# Redesigning a minibinder against a Nocardia DUF6301 family protein

The starting design was a 65-residue, three-helix minibinder, modelled against a DUF6301 family protein from Nocardia.

Target: MENQLRLSADYDGAVRIATLAAGFDWTWYIDKDLQRFCDAAGWTITGSTKRHDALRTDLRIQSRSAKVGFVKRMFDDIYLPVTDPGDESLPWEQRQTALINTFAAVGDRLIDALGPPTRHEPGEDKAEDEALLWDRHRVWIRLEFGWREICLRLASAQWQAIADAEEKYNAGHW

Starting binder: MRYRLNLDNEDDRDIVERLAALYDREFGRYARRHYGGQLPSPEAEEAAFLEFIYEEVPPWVIERL

The predicted pose of the binder on its target:
């Protein structure tokens, strides 16, 4: 019997990166921001394509990777797991429970560090896929469910505006 | 979107990898709804993700990438 099933997570790392991002002077120009952010975080750039870069993080988990997203070579977001994926040998219901429990636990730590979220995106009915959002200086800090892990997204205003526009369109009539 | 992304094409592979990070949350929801969150192989996961892109991702998102 597990005592509150959870994923392997780096709670302190998640708080440190979110806090760093909250205080970072974002311009969202790749040549001004990316290396400077990586230096501050203790990360390295490990690969690059025209649509994204790959980063190696310092988080205390096995999934030490992050993705930098581009749109037409504009720096748009950084997306990183703060947990390892769940145990694939477990039934999905247990893996989903671990995701839910871990999201709540990381969320509590981020709320302690950053204060209440600026926005809460609820999950769909019967799906636990909510997100907690903090609007900071030129960055949205987002705690999200990924498919297999809990992730942070550091997003530009452009990223967030497009996500909001997509949600409005998909909702259809209003 | 019905029109294919060819995973043997390097540029299309790059688009898929960008979309995977962009839509990880939404694909998670899709996979939980359609497959109970369990897929039998990496190949099945890739096929499911392409299905998700075609069914759920607006074409104008892909065009701006």
């Amino acid at each position: 019997m597990e005592n509150q099933l959870r994923l392997s997570a780096d709670y302190d790392g998640a708080v440190r990166i979110a806090t760093l991002a909250a205080g970072f002077d974002w311009t969202w120009y790749i040549d001004k921001d990316l290396q400077r952010f990586c230096d501050a975080a203790g990360w390295t750039i490990t690969g690059s394509t025209k649509r994204h870069d790959a980063l190696r993080t310092d988080l205390r988990i096995q999934s030490r990777s992050a993705k930098v997203g581009f749109v037409k070579r504009m720096f748009d977001d950084i997306y990183l797991p703060v947990t390892d994926p769940g145990d694939e040998s477990l039934p999905w219901e247990q893996r989903q429970t671990a995701l839910i429990n871990t999201f709540a636990a990381v969320g509590d730590r981020l709320i302690d560090a950053l204060g209440p979220p600026t926005r809460h995106e609820p999950g769909e009915d019967k799906a636990e896929d909510e997100a907690l959002l903090w609007d900071r200086h030129r960055v949205w800090i987002r705690l999200e469910f990924g498919w297999r892990e809990i992730c942070l997204r550091l997003a530009s205003a452009q990223w967030q505006a497009i996500a909001d526009a997509e949600e409005k369109y998909n909702a259809g009539h209003w | 979107m019905r029109y294919r992304l060819n995973l043997d094409n390097e540029d299309d592979r790059d688009i898929v990898e960008r979309l995977a990070a962009l839509y990880d949350r939404e694909f998670g929801r899709y996979a939980r709804r359609h497959y109970g969150g369990q897929l039998p192989s990496p190949e099945a996961e890739e096929a499911a993700f392409l299905e998700f892109i075609y069914e759920e991702v607006p074409p104008w998102v892909i065009e701006r990438l």

All structures and binding effects here were computed, and none was measured.

The binder's first helix made most of the contacts. Near its beginning, D11, D14, I15 and R18 gathered around the target's R51. Further along, D24, F27 and A31 met the target's W147, while R25, R29 and R33 faced acidic target residues, including E121, E124 and D129. The second helix contributed a salt bridge from E45 to the target's R148, and the third laid W60 and R64 against the target's I162.

Each mutant was made from, and compared with, the template, meaning the best design up to that point.

## 1. D14H and R25K

Honestly, the D14H/R25K mutant looked like a big step backward in the prediction. It had no reliable pose. In the first helix, D14 had hydrogen-bonded to the target's T49 and H52 and paired with R51, while R25 had paired with the target's E121. Histidine gives up the negative charge, and lysine has less reach and hydrogen-bonding capacity than arginine, so either could have been responsible.

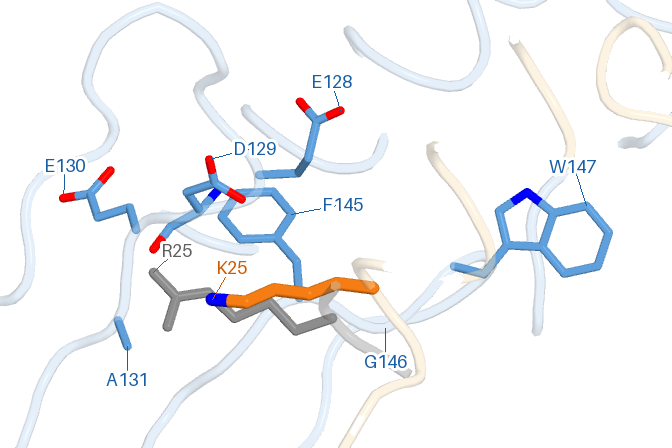
R25K near the target's D129, F145 and W147, with the old side chain gray, the new one orange and target residues blue. These views use one predicted model apiece and draw its polar contacts as dashes; only those that persist from model to model count as bonds in the text.

## 2. D24S, F27E, R29K and A31I

Our model suggested that D24S, F27E, R29K and A31I together severely hindered recognition of the target. No placement was convincing. The binder's D24, F27 and A31 had surrounded the target's W147, and R29 had formed salt bridges with its E124 and D129. Trading an aromatic ring for a carboxylate beside tryptophan was one plausible cost.

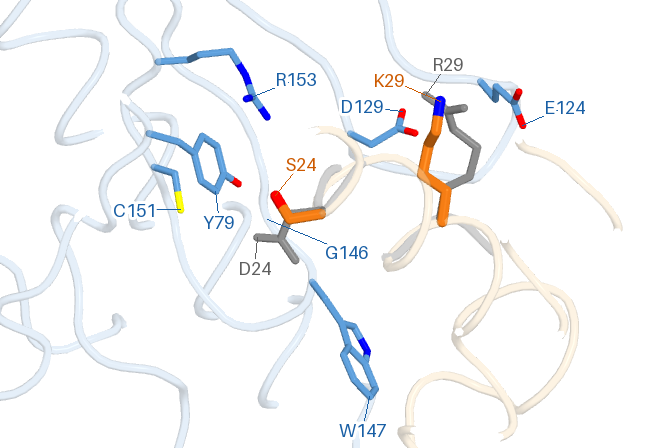
D24S and R29K, laid onto the template's pose, with the target's Y79, E124, D129 and W147.

## 3. I15L and L65A

Computationally, the binder carrying I15L and L65A bound very unfavorably compared with the template. L15 still rested on the target's R51, and the terminal residue, which had only grazed R51 and F70, now hydrogen-bonded to R51 through its backbone. However, the binder's R18 lost its hydrogen bond to the R51 backbone and its packing on H52, which may have mattered more.

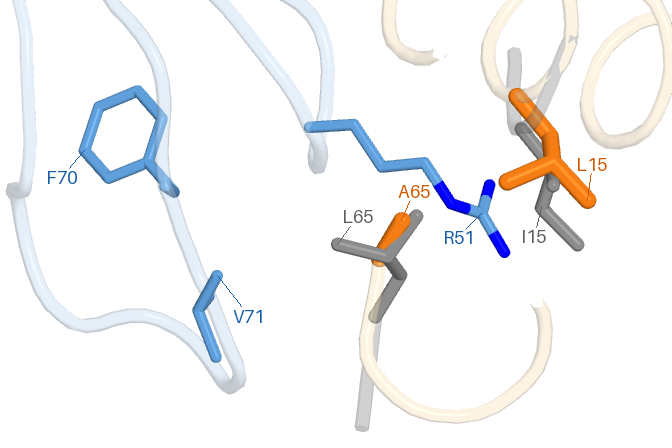
L65A and I15L beside the target's R51, F70 and V71.

## 4. Y23F and Q38K

With Y23F and Q38K, the binder was predicted to be much looser than the template. F23, in the first helix, still lay on the target's E166 but lacked the hydroxyl that had hydrogen-bonded to it. K38, in the following loop, only brushed the target's R95 and W147. The binder's R18 again lost its hold on the R51 backbone and H52, so the damage may have extended beyond the missing hydroxyl.

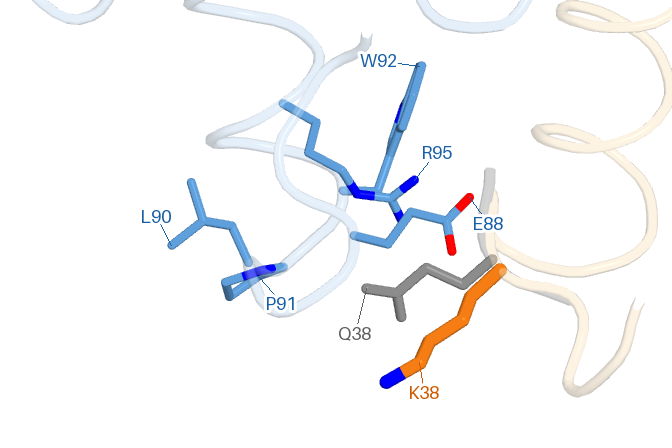
Q38K near the target's P91, W92 and R95.

## 5. D11E, E17D, L22M and E45D

D11E, E17D, L22M and E45D greatly weakened predicted binding. The model could not settle on a pose. D11 had paired with the target's K50 and R51, and E45 with its R148, whereas E17 had scarcely reached H52 and L22 had leaned on W159. All charges were conserved, so altered side-chain length may have spoiled the salt bridges.

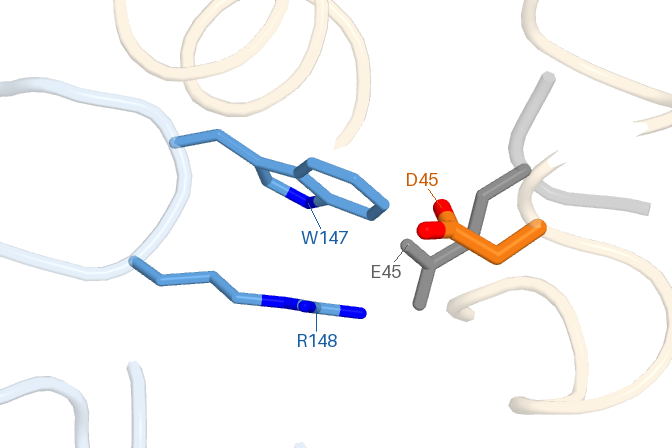
E45D, laid onto the template's pose, beside the target's W147 and R148.

## 6. I15R, D24E, R29K and A31V

The I15R/D24E/R29K/A31V mutant looked far worse in the model. R15 put a positive charge against the target's R51. E24 kept a hydrogen bond to the W147 backbone but lost the one to Y79, while V31 still touched W147. K29 lost the salt bridges to the target's E124 and D129, and the binder's R33 also let go of E124. Repulsion and lost pairing probably compounded each other.

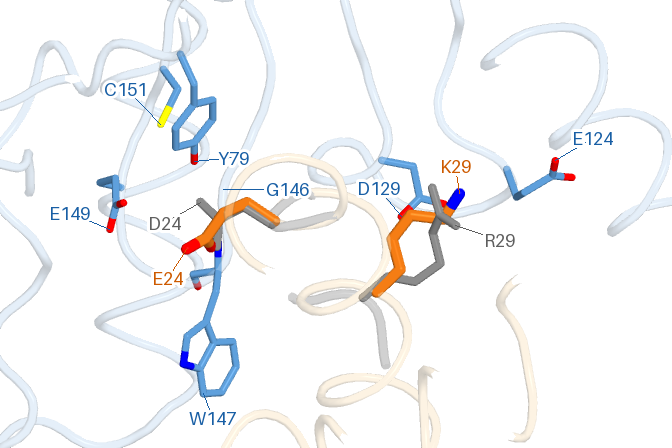
D24E and R29K with the target's Y79, E124, D129 and W147.

## 7. R18T, A21K, L22S and R25E

The model suggested that R18T, A21K, L22S and R25E badly impaired recognition. It offered no dependable pose for these first-helix changes. Threonine was probably too short to replace R18's hydrogen bonds to the target's R51 and F70 backbones. Lysine added positive charge where A21 had touched the target's K67, serine removed the side chain that met W159, and glutamate reversed the charge facing E121.

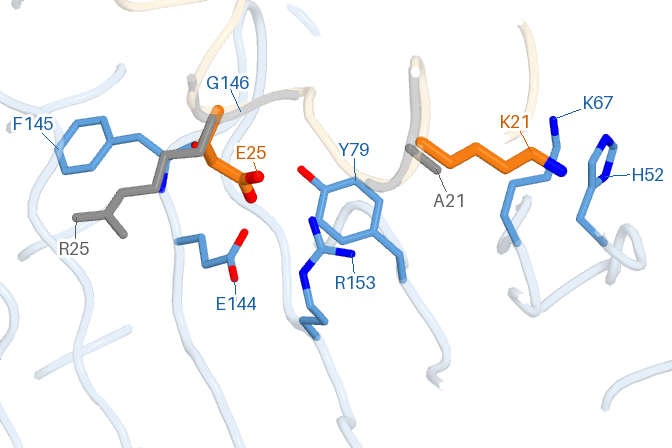
R25E and A21K, laid onto the template's pose, near the target's K67, E144 and R153.

## 8. L22M and R64E

In the computation, the binder carrying L22M and R64E bound comparably to the template. M22 no longer packed on the target's W159 or hydrogen-bonded to R153. In the third helix, R64 had lain against the target's V71 and I162, and E64 instead formed a salt bridge with K72. Gains and losses may have cancelled, and the starting design remained the template.

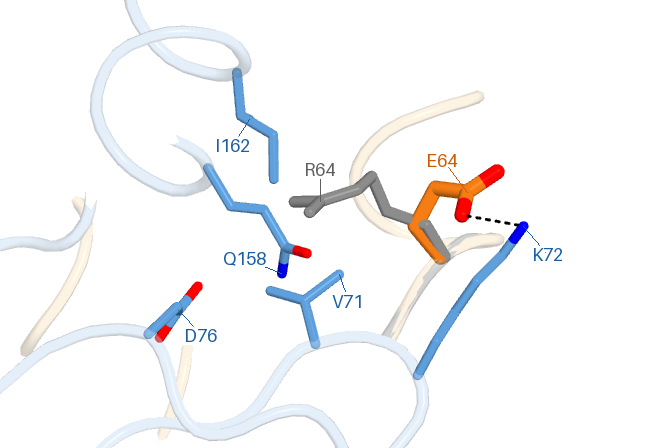
R64E among the target's V71, K72, D76 and I162.

## 9. D14W and E45S

D14W combined with E45S gave a far looser predicted binder than the template. Its position on the target was uncertain. Both changes removed a carboxylate paired with a target arginine, R51 for D14 and R148 for E45. Tryptophan also seemed an awkward fit for the polar niche beside the target's T49 and H52.

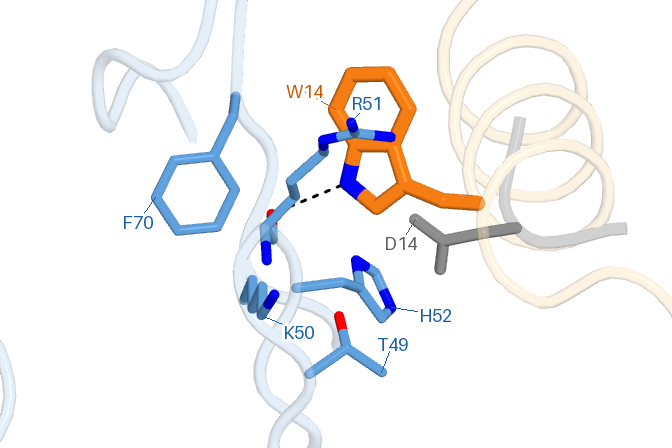
D14W beside the target's T49, R51 and H52.

## 10. D24E, R25E, A31I and P58L

D24E, R25E, A31I and P58L sharply weakened binding in the model. No trustworthy complex emerged. D24 had already been close to the target's E149, and replacing R25, the partner of its E121, with glutamate probably made this stretch too acidic. A31 and the loop residue P58 had rested on the target's W147 and E166, respectively, and the effect of enlarging them could not be separated out.

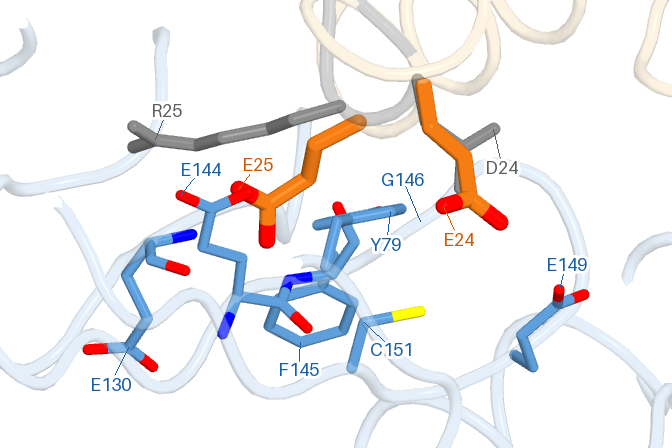
R25E and D24E, laid onto the template's pose, near the target's Y79, E144 and E149.

## 11. Y23L and L65M

Frankly, the Y23L/L65M mutant looked like a major predicted setback. It did not dock convincingly. Leucine removed both the ring and the hydroxyl that Y23 had presented to the target's E166. L65 had made only glancing contact with the target, which made Y23L the more obvious suspect, although the earlier mutant altering L65 had also fared poorly.

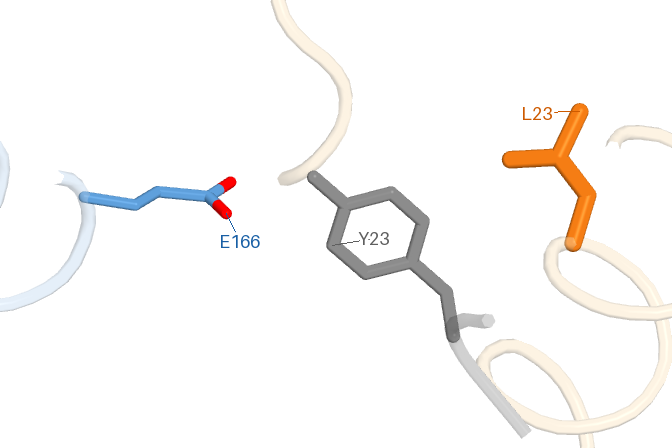
Y23L, laid onto the template's pose, beside the target's E166.

## 12. L22M and Q38N

Our model suggested that L22M and Q38N enhanced recognition of the target. M22 kept its backbone hydrogen bond to the target's R153 but lost the packing on W159. In the loop, N38 skimmed the target's W92 and R95, where glutamine had skimmed W92 alone. These contacts did not explain the gain. Both changes were carried forward into the new template.

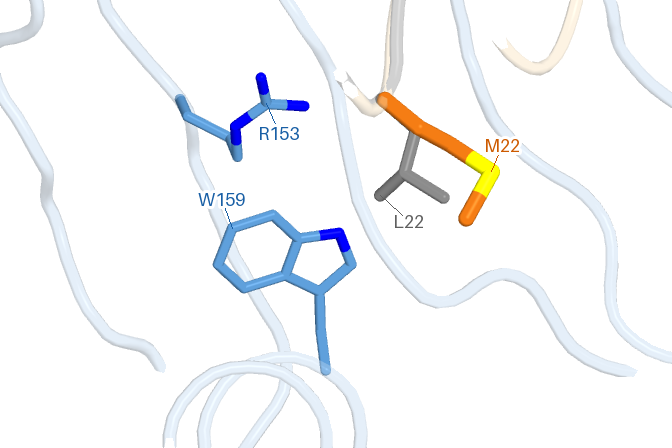
L22M beside the target's R153 and W159.

## 13. D11N, D14Y, Y23F and R64H

Computationally, the binder carrying D11N, D14Y, Y23F and R64H compared very poorly with the template. The pose could not be trusted. Both aspartates facing the target's K50 and R51 were neutralized, and the hydroxyl bonded to its E166 was removed. These losses seemed likelier causes than replacing R64, which in this template only grazed the target's Q158 and I162.

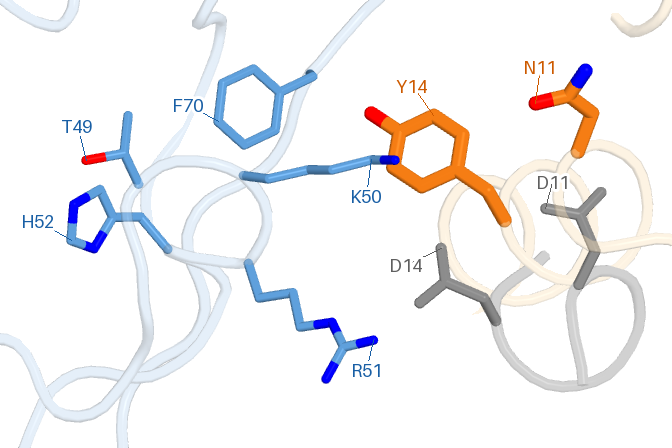
D14Y and D11N with the target's T49, K50, R51 and H52.

## 14. L5F, A31V, E46A and E55L

With L5F, A31V, E46A and E55L, the predicted binding was tighter than the template's. Only position 31 consistently touched the target, with valine offering W147 more nonpolar surface than alanine. F5, in the opening loop, and A46 and L55, in the second helix, might have helped the fold or the overall charge. D11 lost its salt bridge to the target's K50. No single change could be credited, and all four entered the template.

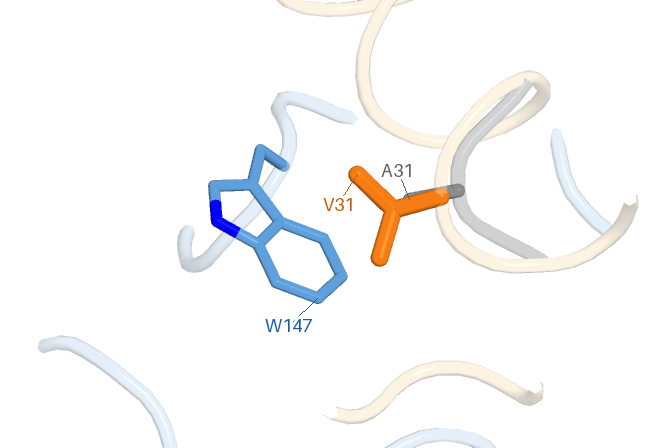
A31V against the target's W147.

## 15. E56N and E63D

E56N and E63D left predicted binding essentially unchanged. Neither glutamate, in the second and third helices respectively, had been in steady contact with the target. N56 just brushed the target's N170 and D63 stayed clear, consistent with peripheral positions, although the binder's D24 lost its packing on W147. The template was retained.

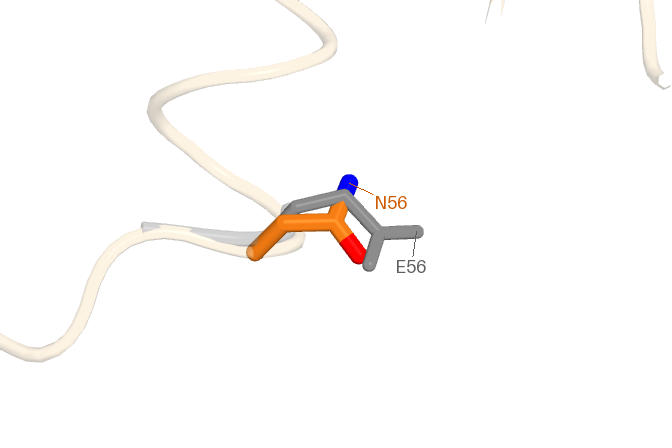
E56N, with no target residue close enough to be drawn.

## 16. I15L, A21F, M22R and V31I

Honestly, the I15L/A21F/M22R/V31I mutant looked like a wash in the prediction. F21 extended its packing from the target's K67 to H52, V68, G69 and Y79, while R22 lay on W159 and paired with E166. L15 and I31 kept their contacts with the target's R51 and W147. Elsewhere, the binder's R32 lost a salt bridge to D125, and D24 its packing on W147. The added contacts brought no net predicted benefit, so the template stayed.

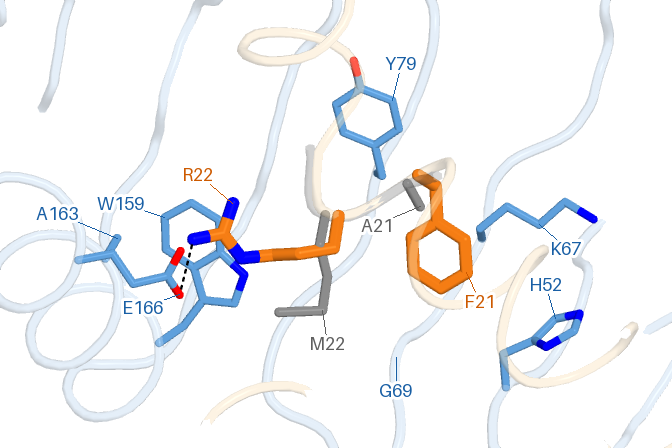
A21F and M22R with the target's H52, K67, Y79, W159 and E166.

## 17. D14L, R25M, F27L and R33G

Our model suggested that D14L, R25M, F27L and R33G strongly hindered recognition. The binder shifted on the target. L14 and M25 still packed against it but lost the salt bridges to R51 and E121, along with their hydrogen bonds. L27 came away from the target's W147, and G33 from E124. Nonpolar packing apparently could not replace the polar contacts that had held the first helix in place.

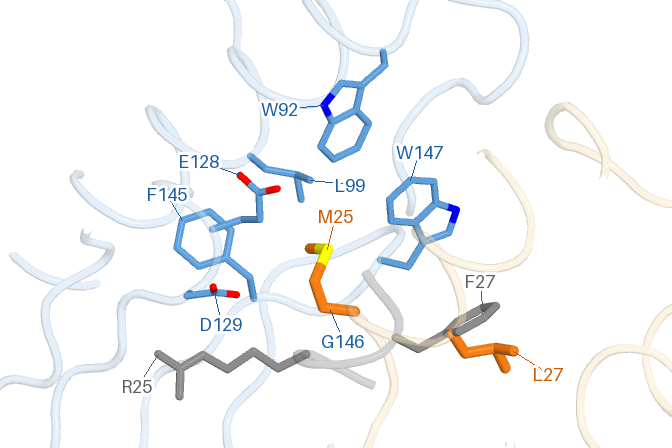
R25M and F27L near the target's E128, F145 and W147.

## 18. A21G, R29D, L39I and E45D

By computation, the binder carrying A21G, R29D, L39I and E45D bound far less favorably than the template. No credible pose was found. Aspartate at 29 would probably repel the target's E124 and D129, formerly its partners. Glycine could loosen the first helix beside the target's K67, and shortening E45 risked its bonds to W147 and R148. The loop residue L39 had hardly touched W147.

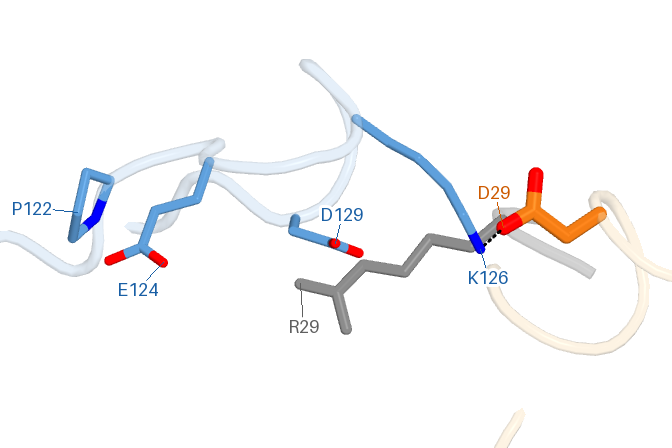
R29D near the target's E124, K126 and D129.

## The best design and what the target wants

The best design was mutant 14, which carried L5F, L22M, A31V, Q38N, E46A and E55L. It had a confidently modelled interface and was predicted to bind far better than the starting design.

Final binder: MRYRFNLDNEDDRDIVERLAAMYDREFGRYVRRHYGGNLPSPEAEAAAFLEFIYLEVPPWVIERL

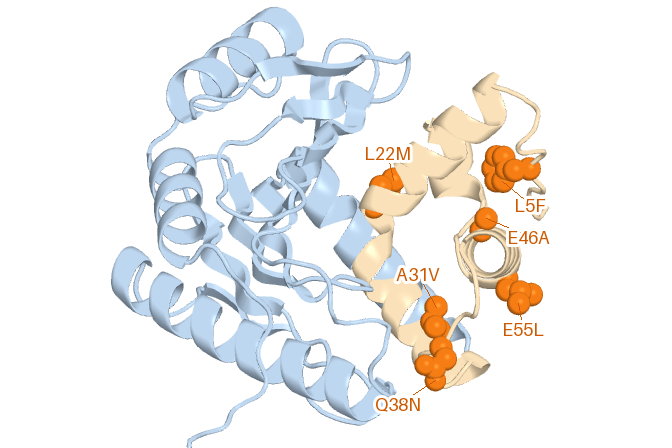
The final complex, with the target pale blue, the binder pale orange and side chains that differ from the start as orange spheres.

Because changes always came in groups, the preferences at individual positions were inferences. The predictions favored a first helix whose charges complemented the target's: aspartates at 11 and 14 beside the target's R51, R18 reaching the R51 and F70 backbones and D76, and arginines at 25, 29 and 33 facing E121, E124 and D129.

Around the target's W147, they favored D24 for hydrogen bonding, an aromatic ring at 27, a modest nonpolar side chain at 31, and E45 reaching across to R148. At the target's E166 they favored Y23 with its hydroxyl, while W60, which was never varied, packed alongside. Binder positions 21, 22, 56, 63 and 64 accepted some substitutions without a net predicted cost.

The predictions argued against putting like charges opposite the target's charged patches, replacing polar anchors with hydrophobic side chains, or assuming that aspartate and glutamate, or lysine and arginine, were interchangeable. Every mutant that altered D14, Y23, D24, R25, R29 or E45 was predicted to be far worse, and both improvements left those residues intact.